The target was the bacterial type III secretion low calcium response chaperone LcrH/SycD.

Target sequence: MNTTQSSLDDQEIQAIVKAMQNGASISDVANMSEEVLEGLYSLGYNLYTSGNFSDAEIIFQSLCLYKHSEVRFWMGLAGCRQANGNLQGAVDAYSMAGVASGLSDPSPFLYAANCYIKMGDKENAVGALKGLLTMGEESNAAHAQCRDKAKELLKMLESKA

Starting nanobody, numbered sequentially along the chain: QVQLQESGGGLVQAGGSLRLSCAASGNIRNIKSMGWYRQAPGKEREFVASIAPFGITDYADSVKGRFTISRDNAKNTVYLQMNSLKPEDTAVYYCAVERYLSAGSSGTYQYWGQGTQVTVSS

The predicted pose of the binder on its target:
């Protein structure tokens, strides 16, 4: 049964997922519509929220390969890797999300810093936090909150020296 | 363009509860985060809570344990359940939505609702 998020039915989506799992490149379907990409994104999102992080990761990895400029695809991949305990892989994907945003969105680097903290990598955590303080718009409240959180984390990290 | 409609504000006695709703409509495909901010008379607007994709939440210290943010992706609606309300929670509460920023993009990436008044009497 189709949902409002996609014109593809469940069987078509499952066939695409099976092809991706078997190594087919999403680039082999170079004219994929925005509706197909939205449907795959929704599937990856639902798999993640159901706790199926491994299958969600496959979906987001393929989406990133098809359209590497989409910030949300890299964020989804990073989230799946983080949930699977692959913290370095999550940091790499958060960094790619930052690049896809033109290094103007501070939030991917806050998430990367949290991963570095969990890894015990204080030096890279501090670097990511300091870097994001120069990002974003001053008048954007979400960017400001992100920078404020970074300042709090820096204070905690540097006071434990 | 994203349009936001808040509801659920009102007058409540201290210790009571309220639930705010904010429905997003318009160009909603690239929504990154949804959140709540508040502004009390004579004070600057302050962060209350946010929810990012995949259910990642954040809260101001002053509301942790009392407020819960949640998101219904099918309805593109964010909720703020406010329990154990105190007079200092009195403020206009604003829903905010942020879209993902892509390199080379132009346009508005942050949207605000009109606000809903919450008044907590002692």

Nothing was measured in a laboratory, and every structure and outcome here was a computed prediction.

Round 1 combined N30W and K32R in CDR1, F54R in CDR2 and L101M in CDR3. Binder Lys32 had bonded to target Asp105 and Ser107, and Phe54 had nestled among target Tyr45, Tyr48, Phe60 and Gly76, while Asn30 and Leu101 made only glancing contact. Against the starting design, the variant lost heavily on predicted affinity. No reliable complex emerged. Burying a charge in an aromatic pocket was a plausible cause, although four simultaneous edits left that unproven.

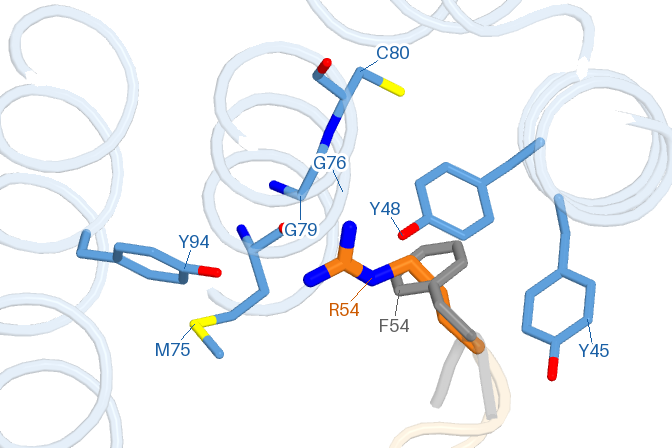
F54R is overlaid on the earlier pose near target Tyr45, Tyr48 and Met75, with the old side chain gray, the new one orange and target residues blue. Here and below, any dashes link polar atoms that lie close in one sampled model; the text counts only contacts that most of the models share.

Round 2 applied N30T, F54Y, E98L and S102R to the starting design. In CDR3, Glu98 had touched target Ala142 and hydrogen-bonded to His143, close to the like-charged Asp105, whereas Ser102 only grazed the target. In simulations, the variant was predicted to bind far less favorably. Its placement was uncertain, so contacts could not explain the loss, though a hydroxyl at position 54 may have crowded the pocket.

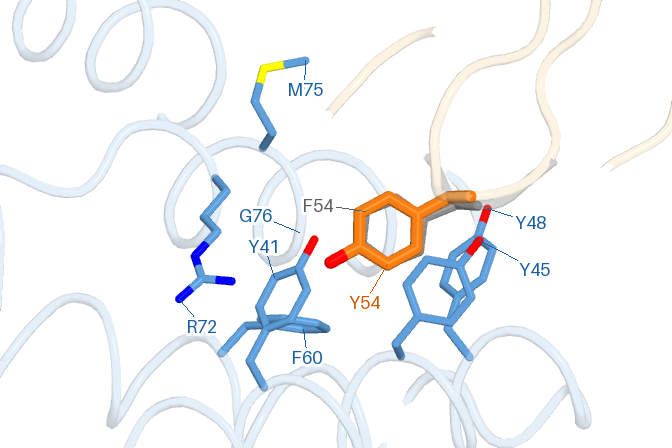
F54Y is overlaid on the earlier pose among target Tyr45, Tyr48 and Phe60.

Round 3 paired F54Y with Y100D. The ring of Tyr100, in CDR3, had rested on target Val71, Arg72 and Met75. With both edits, affinity was expected to fall steeply. Again the binder found no dependable position. A short, charged aspartate probably could not cover the surface that the ring had, but its effect was not separable from that of F54Y.

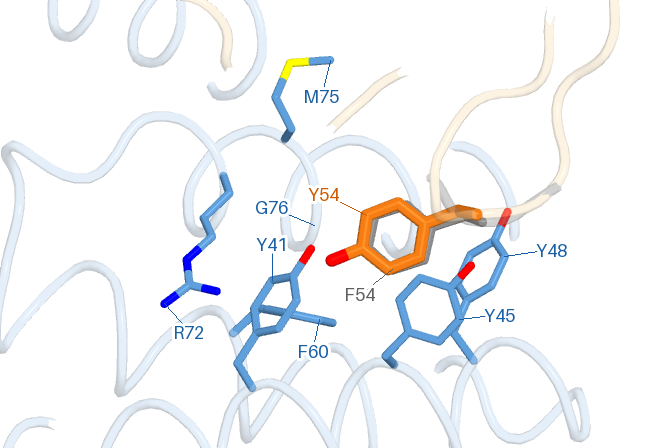
F54Y is overlaid on the earlier pose beside target Tyr41, Phe60 and Met75.

Round 4 made the single CDR3 edit Q110L. The glutamine had hydrogen-bonded to target Asn140 and the backbone of Ala141. The modelled interaction gained strength over the starting design, and this became the best design so far. Leu110 lay against target Asn140, Ala141 and Ala142, suggesting that the two alanines suited a nonpolar partner. The pose also shifted: binder Tyr37 gained a hydrogen bond to the target Ala141 backbone, Phe54 reached target Met75 and bonded through its backbone to Tyr48, and Ala103 lost its backbone bond to target Ala100.

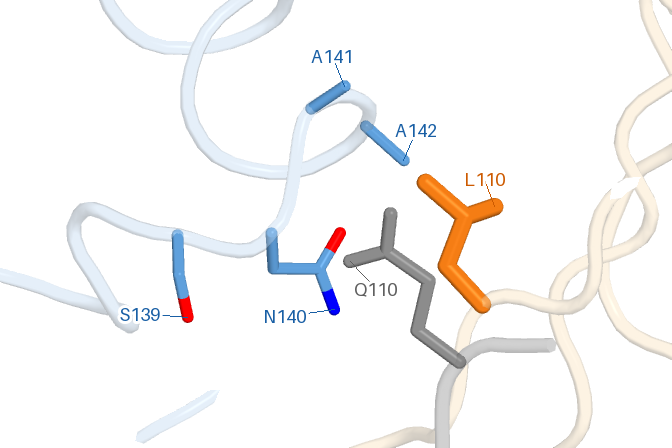
Q110L is shown beside target Asn140, Ala141 and Ala142.

Round 5 tested L101Y at a CDR3 position that now had no persistent target contact. The variant roughly tied with the best design so far on predicted affinity and was not kept. The tyrosine also made no lasting contact, which probably explained the indifference.

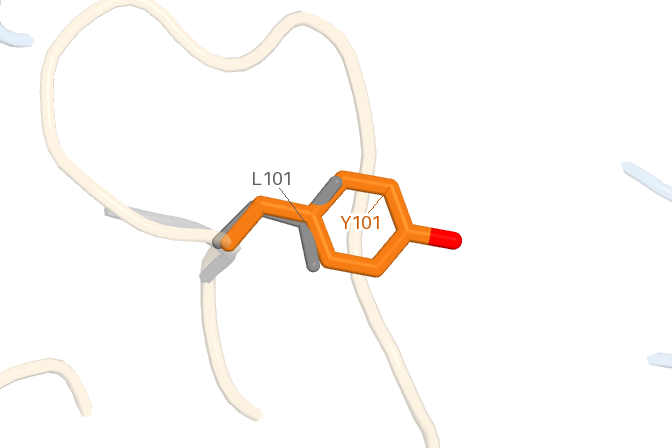
L101Y is shown with no target residue near enough to draw.

Round 6 combined N30S in CDR1, P53D and G55V in CDR2, and S106Y in CDR3. In the shifted pose, Asn30 had hydrogen-bonded to target Arg72, Pro53 had touched target Tyr45, and Ser106 had touched target Ser101, while Gly55 had no stable partner. The variant was predicted to bind more favorably than the best design so far, and all four edits were carried forward. Ser30 gave up its contact, but Asp53 added a hydrogen bond to target Tyr41, Val55 reached target Tyr48, and Tyr106 covered target Ser101 and Gly102. The extra surface at positions 55 and 106 may have helped, though no edit was isolated.

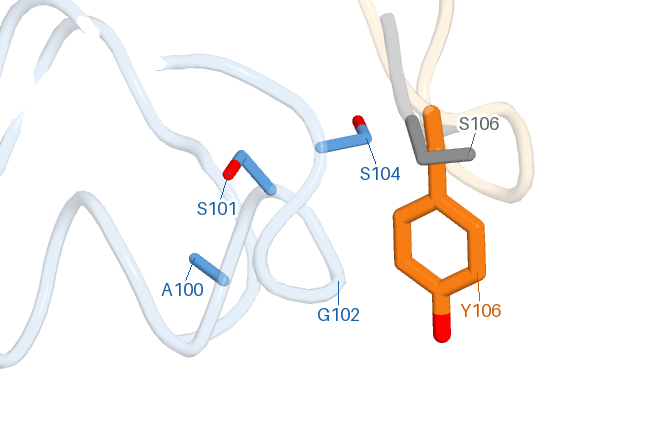
S106Y is shown next to target Ser101 and Gly102.

Round 7 introduced G104D and T108V in CDR3. Gly104 had no regular contact, whereas Thr108 had hydrogen-bonded to target Asn140 and His143. Predicted affinity dropped sharply from that of the best design so far. Asp104 found no partner, Val108 only skimmed the threonine's former partners, and binder Gly107 lost a backbone bond to target Ser104. Valine resembles threonine but lacks its hydroxyl, so lost hydrogen bonding was a likely cause, perhaps alongside reduced loop flexibility at position 104.

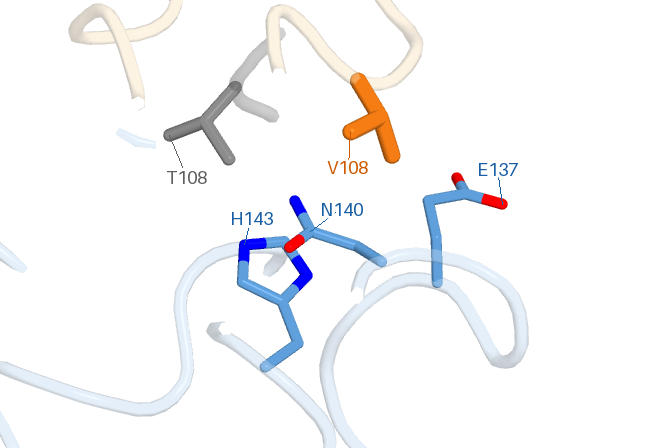
T108V is shown near target Asn140 and His143, with the old binder overlaid on the new pose.

Round 8 restored proline with D53P and added T57P, both in CDR2. Asp53 had bonded to target Tyr41 and touched Tyr45, while Thr57 had no consistent contact. The computed interaction grew stronger, making this the best design so far. Pro53 kept only the Tyr45 contact, Pro57 stayed clear of the target, and binder Val55 replaced Ile56 against target Tyr111. The contacts did not account for the gain, but the prolines may have stiffened the loop in a useful shape.

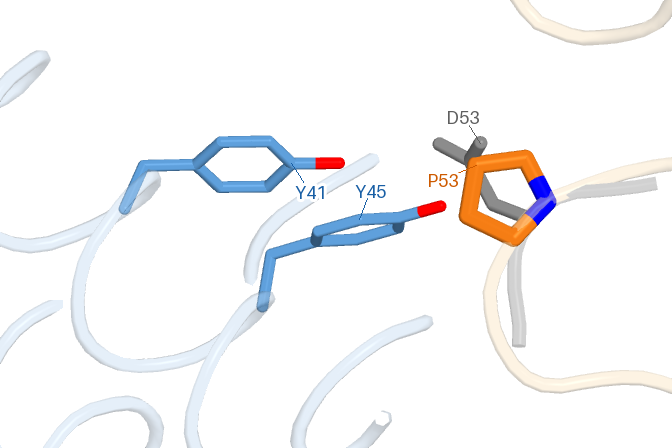
D53P is shown beside target Tyr41 and Tyr45.

Round 9 tested F54L and D58Q in CDR2. Phe54 had filled the pocket formed by target Tyr41, Tyr45, Tyr48, Phe60, Met75 and Gly76, and Asp58 had formed a salt bridge with target Lys149 and a hydrogen bond with Gln145. Against the best design so far, the variant lost badly on predicted affinity. Leu54 remained in the pocket but no longer reached Tyr41 or Met75, and the neutral Gln58 held neither partner. Poorer filling and the missing charge could each have contributed.

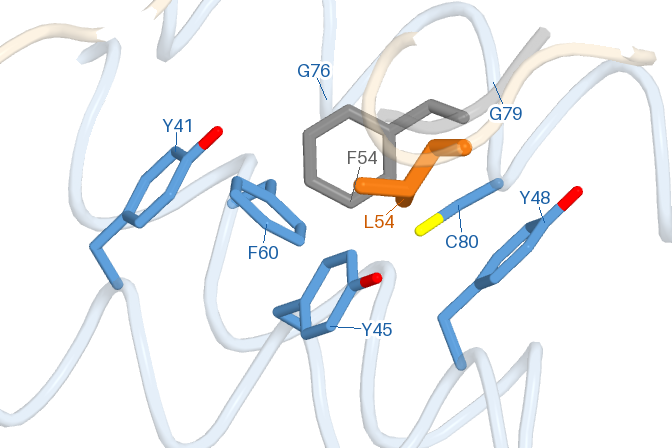
F54L is shown among target Tyr41, Tyr45, Tyr48 and Phe60.

Round 10 combined V55G with the CDR3 edits E98D, Y106L and Y109S. Val55 had touched target Tyr111, Glu98 target Ala142, and Tyr106 target Ser101 and Gly102, while Tyr109 merely brushed target Asn140. Modelled binding was much less favorable than for the best design so far. No trustworthy pose was obtained. Every edit shrank a side chain, so a cumulative loss of packing was plausible.

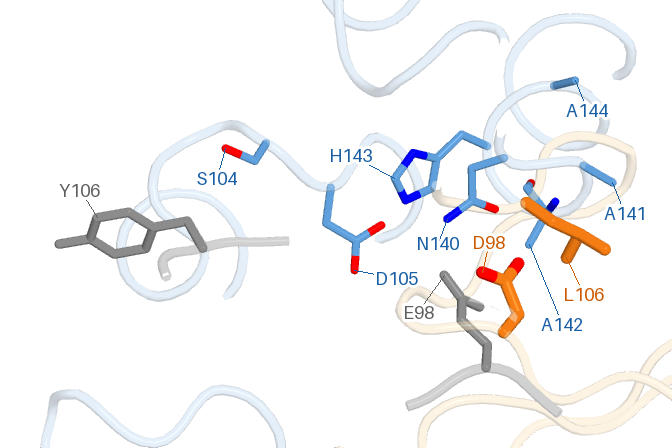
Y106L and E98D are overlaid on the earlier pose near target Ser104, Asp105 and Ala142.

Round 11 made R29K, F54D, G107S and T108M. Arg29, in CDR1, had formed a salt bridge with target Glu35 and touched Glu38. Phe54 had occupied its pocket, Thr108 had bonded to target Asn140 and His143, and Gly107 had lain lightly against target Ser101 and Ser104. These edits were expected to lower affinity greatly. The complex could not be placed with confidence. A carboxylate in the nonpolar pocket and the loss of the threonine hydroxyl were both reasonable suspects.

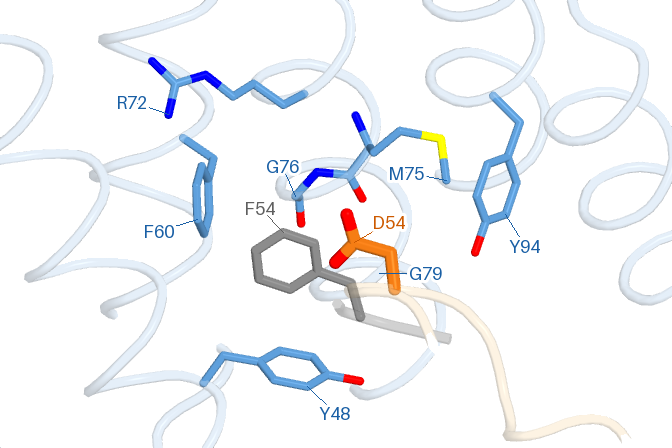
F54D is overlaid on the earlier pose near target Tyr48, Phe60 and Met75.

Round 12 paired V55T with Y106A, replacing the valine against target Tyr111 and the ring over target Ser101 and Gly102. The modelled interaction lost strength against the best design so far. Thr55 retained its contact, but Ala106 scarcely reached the target, and binder Phe54 slipped away from target Met75. This pointed to the missing ring, without excluding a cost from the more polar threonine.

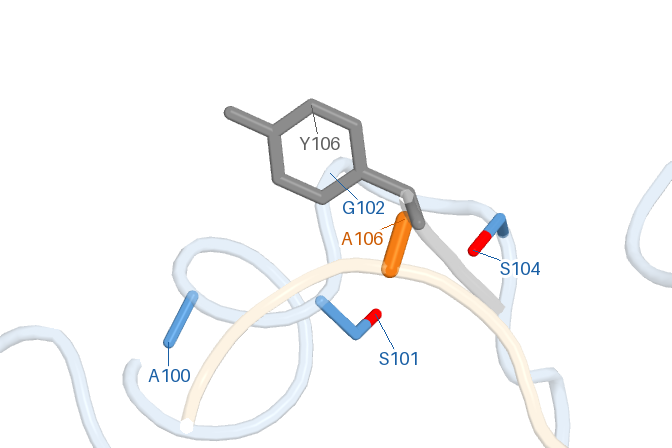
Y106A is shown near target Ser101, Gly102 and Ser104.

Round 13 tested E98R alone. Glu98 had touched target Ala142 while sitting close to the negative charge of target Asp105. The variant lost by a wide margin on predicted affinity and yielded no credible pose. Charge reversal might have been expected to relieve repulsion, but the longer arginine perhaps did not fit, or competed with binder Lys32, which already paired with Asp105.

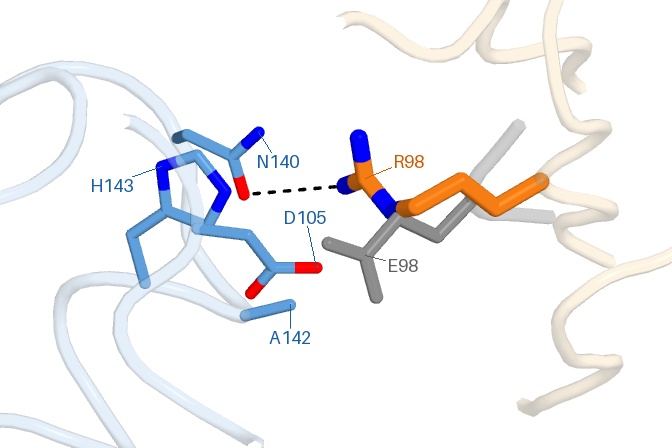
E98R is shown near target Asp105, Ala142 and His143.

Round 14 combined R29K, Y59F, Y100F and T108F. Arg29 had paired with target Glu35, CDR2's Tyr59 had grazed target Lys149, Tyr100 had rested on target Val71 and Arg72, and Thr108 had bonded to target Asn140 and His143. In simulations, the variant was predicted to bind far less favorably than the best design so far. Phe100 preserved the packing, but Lys29 lost the salt bridge, Phe59 and Phe108 made no sustained contact, and binder Tyr106 left its site. The lost polar contacts at positions 29 and 108 probably outweighed a few new contacts elsewhere in CDR3.

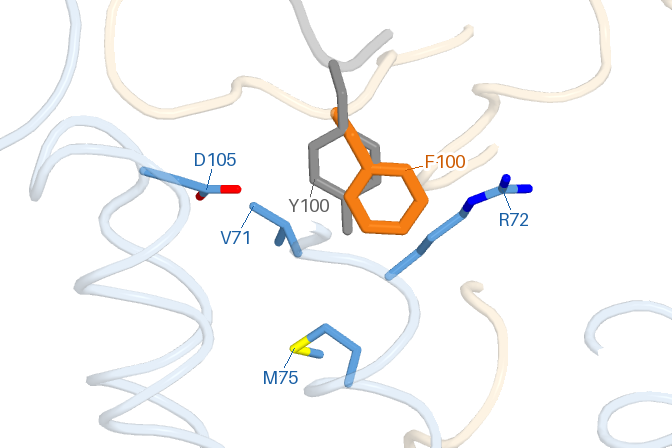
Y100F is shown beside target Val71, Arg72 and Met75.

Round 15 made the edit L110I, where leucine had lain against target Ala141 and Ala142. Affinity was predicted to hold about steady, and the leucine was retained. Ile110 covered both alanines and target Asn140, while binder Asp58 lost its hydrogen bond to target Gln145. The patch appeared to accept either branched nonpolar side chain.

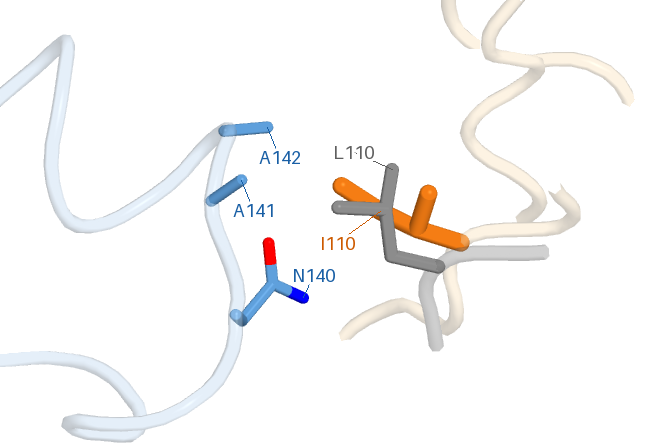
L110I is shown against target Asn140, Ala141 and Ala142.

Round 16 combined F54Y, D58T, Y59E and Y100W. Phe54 had filled the aromatic pocket, Asp58 had bound target Gln145 and Lys149, Tyr59 had skirted Lys149, and Tyr100 had covered target Val71 and Arg72. The computed interaction was much weaker than that of the best design so far. The pose shifted, with Tyr54 hydrogen-bonding to target Tyr41 but leaving Tyr45, and Trp100 extending to target Met75. Thr58 lost the salt bridge, and Glu59 did not replace it. That loss and the displacement likely outweighed the added contacts.

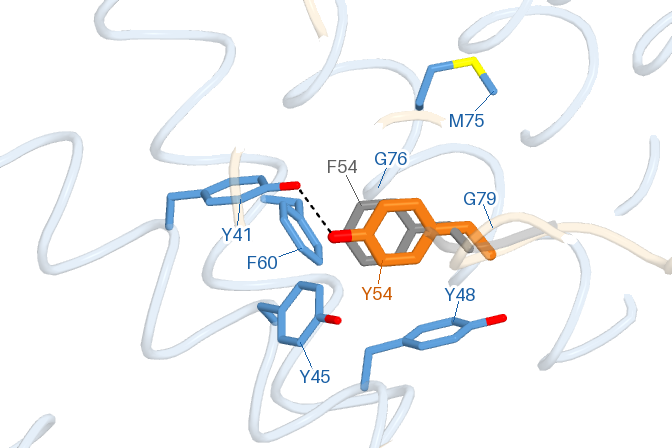
F54Y is shown among target Tyr41, Tyr45, Tyr48 and Phe60.

The best design overall came from round 8. It carried N30S, G55V, T57P, S106Y and Q110L, and was predicted to bind far better than the starting design, with a confidently modelled interface.

Final sequence: QVQLQESGGGLVQAGGSLRLSCAASGNIRSIKSMGWYRQAPGKEREFVASIAPFVIPDYADSVKGRFTISRDNAKNTVYLQMNSLKPEDTAVYYCAVERYLSAGSYGTYLYWGQGTQVTVSS

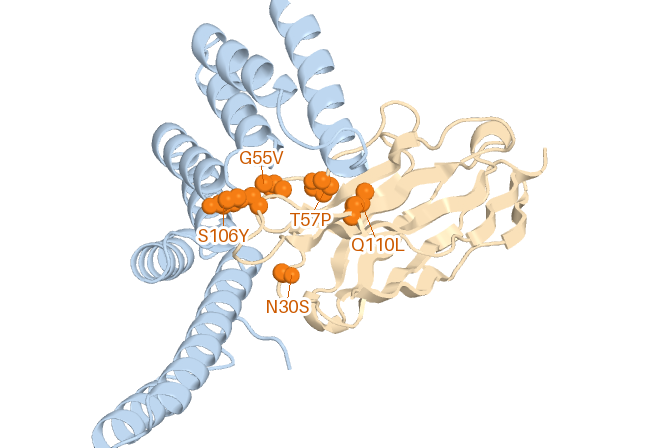
The whole final complex is shown with the target pale blue, the binder pale orange and the side chains that differ from the start as orange spheres.

For this target, the predictions favored phenylalanine at binder position 54, in the pocket around target Tyr45, Tyr48 and Phe60. Every variant with arginine, aspartate, leucine or tyrosine there fared much worse, although each carried other edits. The best-isolated preference was for a branched nonpolar residue at position 110, against target Ala141 and Ala142. Further packing came from aromatic rings at position 100, on target Val71 and Arg72, and position 106, on target Ser101 and Gly102. Valine at 55 met target Tyr111, in a loop that did best with prolines at 53 and 57.

The favored polar contacts joined binder Arg29 to target Glu35, Lys32 to target Asp105, Asp58 to target Lys149, and Thr108 to target Asn140 and His143, though none was tested alone. The predictions argued against putting charge in the aromatic pocket, removing the charge at 58 or the hydroxyl at 108, shrinking the ring at 106, and placing arginine at 98.